Q: The target is Fas apoptotic inhibitory molecule from Bdelloidea, with this sequence: MGDIAGRWQVVLADGIHTVEFEHGTTSGKRVIRVDNNEVLRHSWLFKLVGTETFKIGTHKCTITIEAVDNFAYEYSLEVDGTPLEKFNKNRSKISRTWILTLDGVDYRVVFEKDTVHLWVNGQIIEAEVNFTDYGTETVFEINGHPAVLKAGSSNHPRSGIQHNLFVDGCLVPQADESEIQ

The starting design is a minibinder of 71 residues: SKKRKYLTPAQFTRELVRLTRRILELERQEREAEEAGGGEDEGVRRRRQREIDELLRQFRELFDIADEQAQ

Folding the sequences together gives this model.
């Protein structure tokens, strides 16, 4: 790893992606890595400021380099035209995430409200969905462990729509990824 | 300026089930059309996609209403 000028985490349904940016303040060098894989390299550039564009899956990402003072720079990341902090916060509003460990292996389960997709460690799950008088029940397995995602409204007037994940019959607390940067 | 919607818990549940069922059925049809090698009429595919898009908009609106009511 070289000197990192910027490091960000992008919250997506398929995973939390780490973006690392190297910037040569003399040479204009720019290197972008996503999840430790180099996706862009300019070994030398006349301009020391500007933008670089790349993709994570279908998402367009832009790093902006701005001069703040003599020999000082600020770096920012936008995803689909939205500043990263707001993008990650918006993801928490349109999805529900659970994090758990089974047999020593970590799992991230995501339900996307905008696509009605269920993800387990970056893979969309085609699960059986049962429809009941009290909501939906999505039945699947995580590494052989029975899992059920229950969605519906409670009798509590202010509860909204609840999403409850049960694995091995035990309720899994919902994770909060809204503050990741 | 539209009036604010209010839904009871039973209404939320009913809409959740209705939207989820229809979205999943339409997505199943899309997968089967793709597996069949793309012989489906383009007008049918466009109509299906428009319906999916509208249902997803309603799905998101349902959660927005629920979030506003939970405040």
């Amino acid at each position: 790893m070289g000197d990192i000028a910027g490091r960000w985490q992008v919250v997506l349904a398929d995973g939390i992606h780490t973006v690392e940016f190297e910037h040569g303040t003399t040479s204009g060098k720019r290197v972008i890595r996503v999840d430790n894989n180099e996706v862009l390299r300019h070994s030398w550039l006349f301009k020391l400021v500007g933008t670089e564009t790349f993709k994570i899956g279908t998402h367009k990402c832009t790093i902006t380099i701005e001069a703040v003072d003599n020999f000082a720079y600020e770096y920012s990341l936008e995803v689909d035209g939205t500043p990263l902090e707001k993008f990650n916060k918006n993801r928490s509003k349109i999805s529900r995430t659970w994090i758990l460990t089974l047999d020593g292996v970590d799992y991230r389960v995501v339900f996307e409200k905008d696509t009605v997709h269920l993800w387990v460690n970056g893979q969309i799950i085609e699960a059986e969905v049962n429809f009941t008088d009290y909501g939906t029940e999505t039945v699947f397995e995580i590494n052989g462990h029975p899992a059920v995602l229950k969605a519906g409204s409670s009798n509590h007037p202010r509860s909204g729509i609840q999403h409850n994940l049960f694995v091995d019959g035990c309720l899994v607390p919902q994770a909060d990824e809204s503050e990741i940067q | 300026s539209k009036k604010r919607k209010y839904l009871t818990p039973a209404q939320f549940t009913r809409e959740l089930v209705r939207l989820t069922r229809r979205i999943l059925e339409l997505e199943r049809q899309e997968r089967e059309a793709e597996e069949a090698g793309g012989g489906e009429d383009e007008g049918v595919r466009r109509r299906r996609q428009r319906e999916i898009d509208e249902l997803l908009r309603q799905f998101r609106e349902l959660f927005d209403i629920a979030d506003e009511q939970a405040q």

How does it sit on the target?

A: Two helices form the interface. Along the first, binder F12, T13, L16, V17, T20, R21, I23 and L24 lie across the target's strands and loops, and binder R31 forms a salt bridge with target E126. The second contributes binder L56, F59, R60, L62, F63 and A66, the last three gathered around target I161. All structures and effects described here come from computation, with no experimental measurement.

Q: Call the best binder so far the template, and make each variant from it. What does T13->H in the first helix do?

A: It is predicted to impair binding severely. Binder T13 rests against target Y134 and hydrogen bonds to the backbone of target S153. With histidine the binder cannot be placed reliably, so there are no new contacts to read. The ring may be too bulky for the space between these target loops.

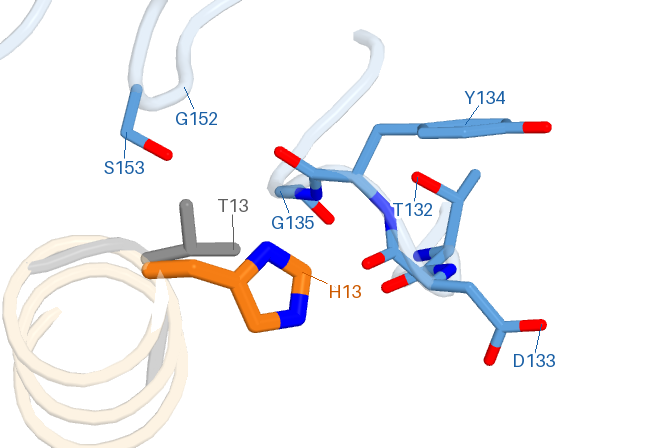
Binder T13->H, with the old side chain in gray, the new one in orange, and target residues including Y134, G135 and S153 in blue. Only one of the repeated predictions is pictured each time, with dashes for its possible hydrogen bonds; the text goes by what most predictions agree on, which may be fewer bonds.

Q: And T13->N, at the same position?

A: That comes out ahead in the prediction and becomes the template. Asparagine keeps the contact with target Y134 and the backbone hydrogen bond, and also fits against target G135 and S153. Nearby, binder P9 gains contact with target S153 and S154, and binder F12 with target S153. A compact amide seems to suit the exposed backbone here, filling the space better than threonine without histidine's bulk.

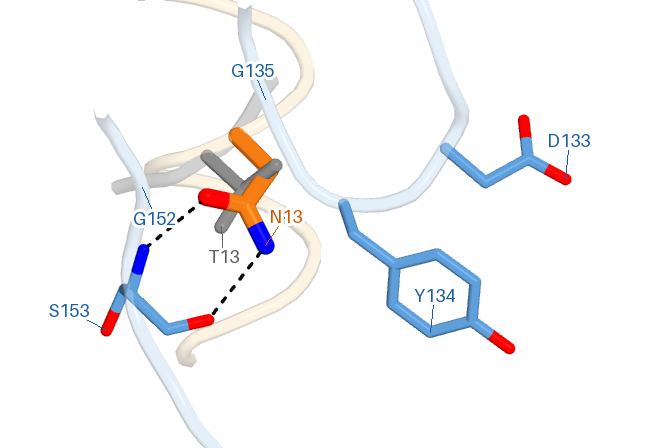
Binder T13->N beside target Y134, G135 and S153.

Q: What about R21->V, farther along that helix?

A: The modelled interaction gets much weaker. Binder R21 lies against target F131, whereas the valine variant has no dependable bound arrangement. A short, branched side chain probably cannot cover the aromatic ring as arginine does.

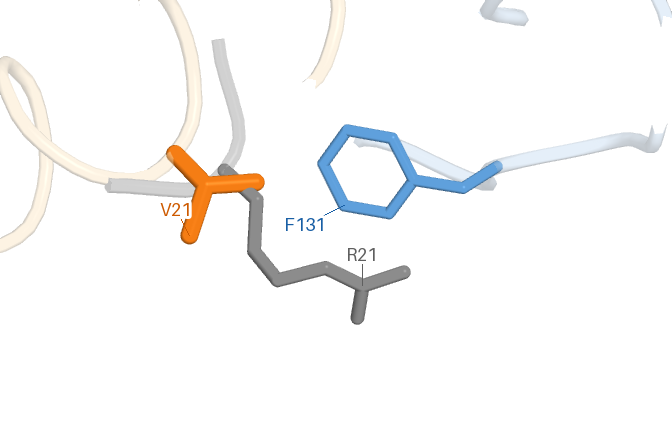
Binder R21->V beside target F131.

Q: How does the neighboring change, T20->V, fare?

A: It is computed to be unfavorable. Both side chains touch target F131 and T136, and binder F59 even gains contact with target F111, so the contacts do not explain the result. Since the two residues are similar in shape, threonine's hydroxyl may matter.

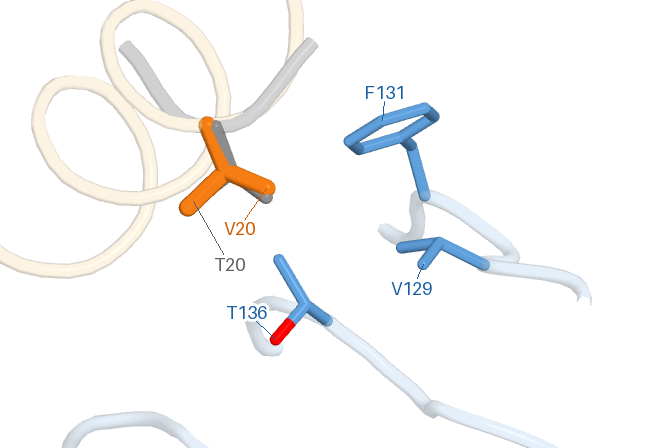
Binder T20->V with target V129, F131 and T136.

Q: What happens with A66->V in the second helix?

A: This variant falls far behind in the prediction. Binder A66 nestles against target G160 and I161, and with valine the binder's position becomes uncertain. The likely reason is that the helix passes too close to this target loop to admit a branched side chain.

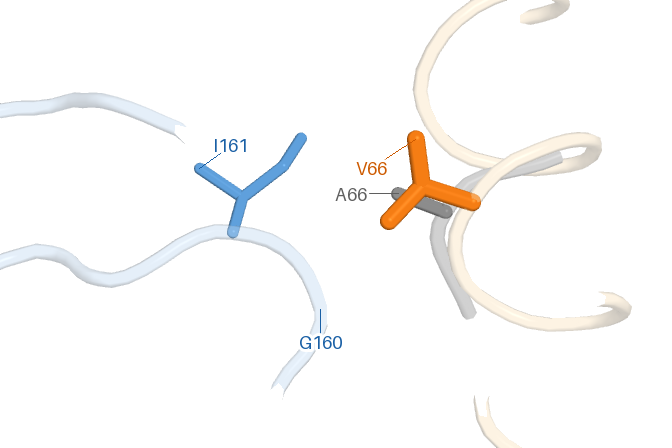
Binder A66->V beside target G160 and I161.

Q: And the charge reversal E27->R in the first helix?

A: It is predicted to improve binding, and joins N13 in the template. Glutamate only grazes target T115 and H117. Arginine hydrogen bonds to the backbone of target T115 and V116, and both leans on and hydrogen bonds to target H117. Binder L56 also picks up target V116, and binder F59 target F111. Arginine can donate hydrogen bonds to backbone carbonyls, as glutamate cannot, though these bonds need not be the source of the gain.

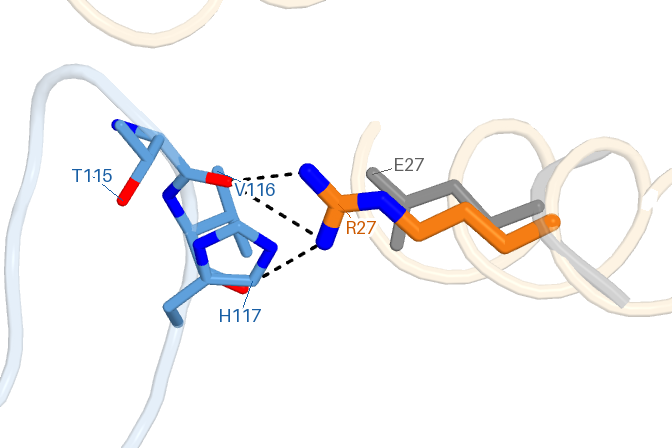
Binder E27->R with target T115, V116 and H117.

Q: What does P9->L do at the start of the first helix?

A: The modelled interaction gets weaker. Proline meets target S153, S154 and P157, and leucine extends that reach to target N155 and H156, but binder N13 loses touch with target G152. The larger side chain may disturb the fit next door, or proline's rigidity may help at the helix start.

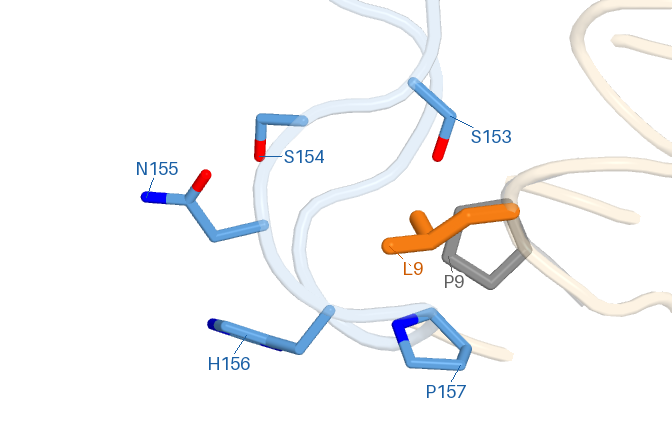
Binder P9->L along the target loop from S153 to P157.

Q: And F12->Y, one turn along?

A: Predicted binding is essentially unchanged, so the template keeps phenylalanine. Either ring sits against target S153 and I161, and the added hydroxyl finds no new partner.

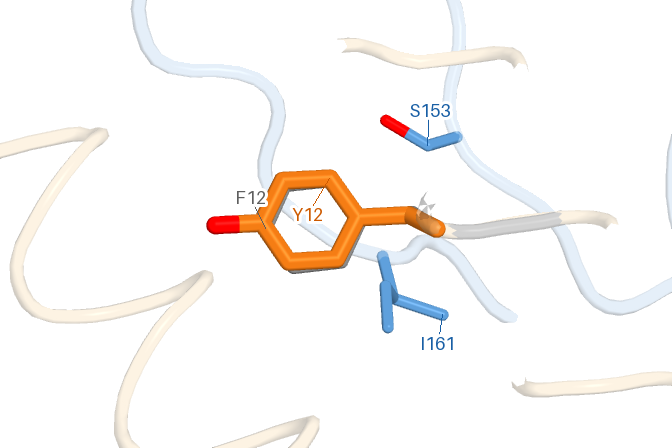
Binder F12->Y with target S153 and I161.

Q: How about L56->R in the second helix?

A: This change is computed to be favorable and is carried forward. Leucine touches target T115 and V116; arginine lies along target D114 and T115 and forms a salt bridge with that aspartate. Pairing with an acidic loop residue plausibly accounts for the gain. The surroundings shift too: binder T20 and I23 gain target V116, binder I23 also reaches target T115, and binder F59 loses target F111 and K113.

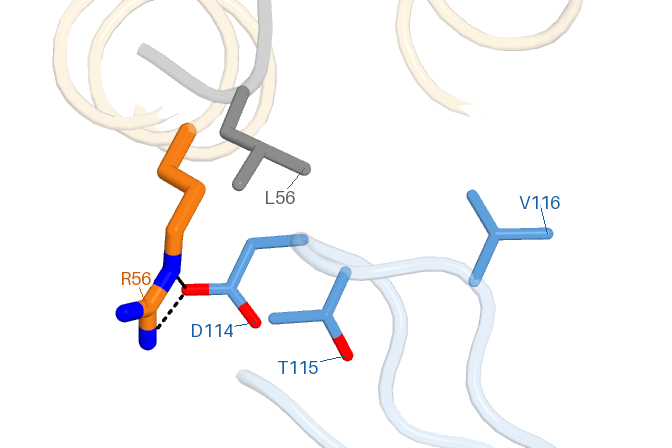
Binder L56->R with target D114, T115 and V116.

Q: What does F12->M do in the first helix?

A: It comes out level in the prediction, and phenylalanine stays. Methionine reaches the same target residues, S153 and I161, which suggests that hydrophobic bulk serves here with or without a ring.

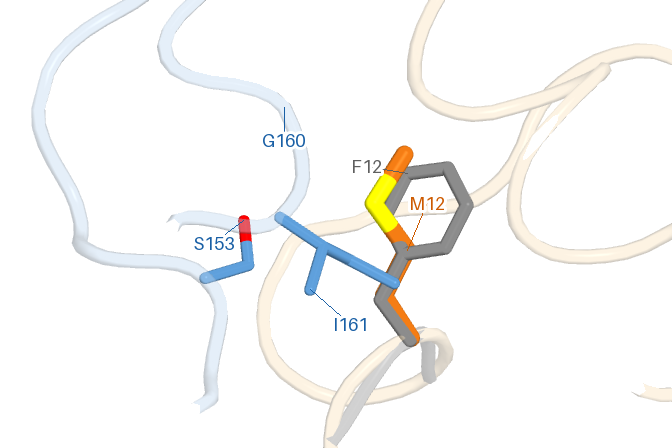
Binder F12->M with target S153, G160 and I161.

Q: And R27->D, which makes that position acidic again?

A: The modelled interaction stays about as strong, and the template retains arginine. In this template, binder R27 hydrogen bonds to the backbone of target V116 and rests on target H117. Aspartate merely brushes target T115 and H117, and binder T20 loses target V116. The contacts do not explain why this costs so little. The template has acquired R56 since glutamate was replaced, and in this setting arginine at 27 appears dispensable.

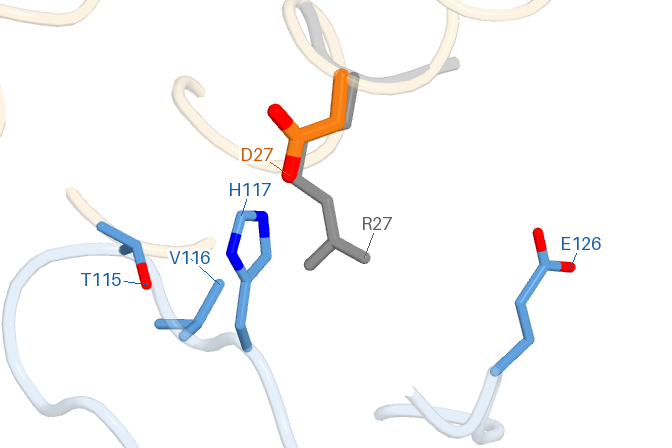
Binder R27->D with target T115, V116, H117 and E126.

Q: What about A66->S in the second helix?

A: It is computed to be neutral, so alanine remains. Where alanine touches target G160 and I161, serine touches the isoleucine and hydrogen bonds to its backbone, while binder L16 gains target T136. Taken with the valine variant, this suggests that small size matters more than polarity.

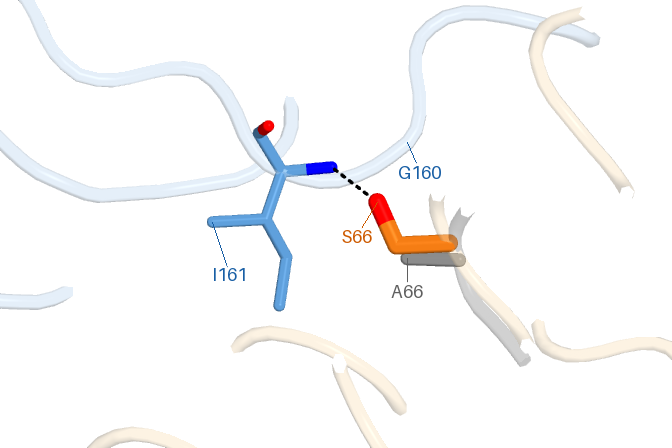
Binder A66->S beside target G160 and I161.

Q: How does R21->Y fare in the first helix?

A: Predicted binding holds steady, and the change is not adopted. Tyrosine lies against target F131 as arginine does. Both offer reach and a flat surface, which valine lacks, so shape probably counts for more than charge here.

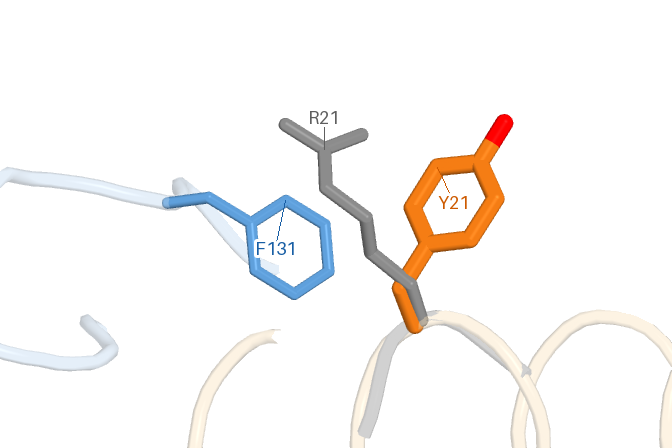
Binder R21->Y beside target F131.

Q: And F59->Y in the second helix?

A: It is predicted to impair binding greatly. Phenylalanine contacts target D114 and V116. Tyrosine keeps both and adds target K113, but binder T20 loses target V116, and binder I23 and R56 both lose target T115. Making room for the hydroxyl may push the neighboring side chains off this stretch of the target.

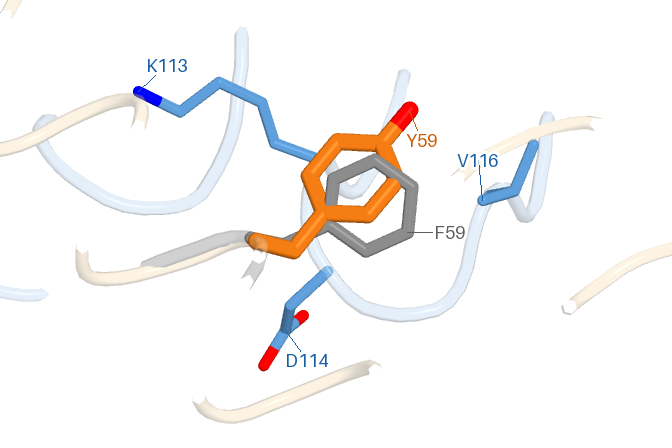
Binder F59->Y with target K113, D114 and V116.

Q: What does T8->S do, in the loop before the first helix?

A: The prediction shows no real difference, and threonine is kept. Neither residue makes lasting contact with the target, so the lost methyl group presumably matters little.

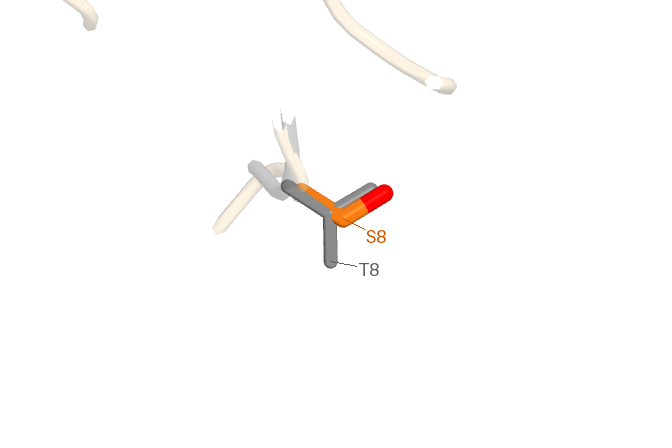
Binder T8->S, with no target residue close enough to be drawn.

Q: And D53->N in the second helix?

A: The variant ties with the template in the prediction, so aspartate stays. Neither the acid nor the amide engages the target consistently.

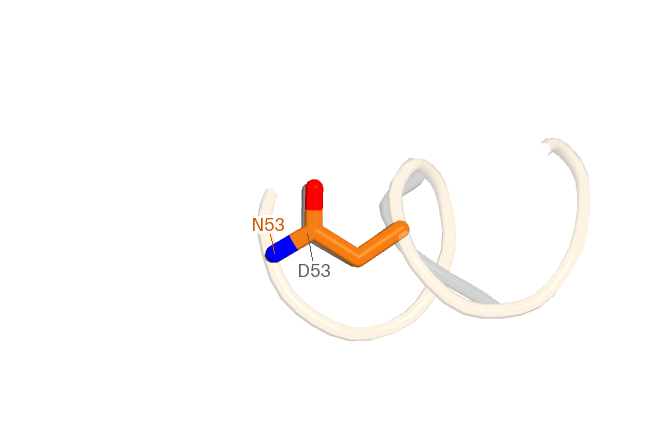
Binder D53->N, with no target residue near enough to show.

Q: Which design is best overall?

A: The one carrying T13->N + E27->R + L56->R, which comes out far ahead of the start in the prediction and has a confidently modelled interface.

Its sequence is: SKKRKYLTPAQFNRELVRLTRRILELRRQEREAEEAGGGEDEGVRRRRQREIDELRRQFRELFDIADEQAQ

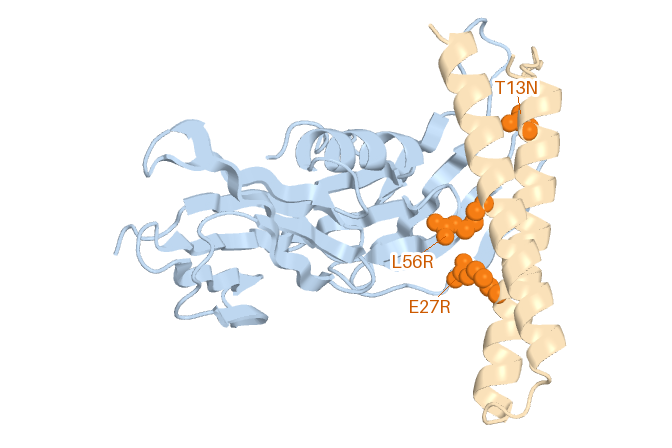
The whole final complex, with the target in pale blue, the binder in pale orange and the side chains that differ from the start as orange spheres.

Q: What does this target want from a binder?

A: The predictions favor a largely hydrophobic center with well-fitted polar residues around it. Binder F12, L62, F63 and A66 surround target I161, binder V17, T20 and R21 cover target F131, and binder I23 and F59 meet target V116. Among the polar contacts, binder N13 hydrogen bonds to the backbone of target S153, binder R56 and R60 pair with target D114, and binder R31 pairs with target E126.

On the binder, they favor a compact amide at 13, arginine over leucine at 56, a long or aromatic side chain at 21 and a small one at 66. Position 12 accepts phenylalanine, tyrosine or methionine. At 27, arginine is preferred to glutamate, although aspartate does about as well as arginine with R56 present.

They disfavor replacing binder P9 with leucine or T20 with valine. Above all, they argue against histidine at 13, valine at 21 or 66, and tyrosine at 59.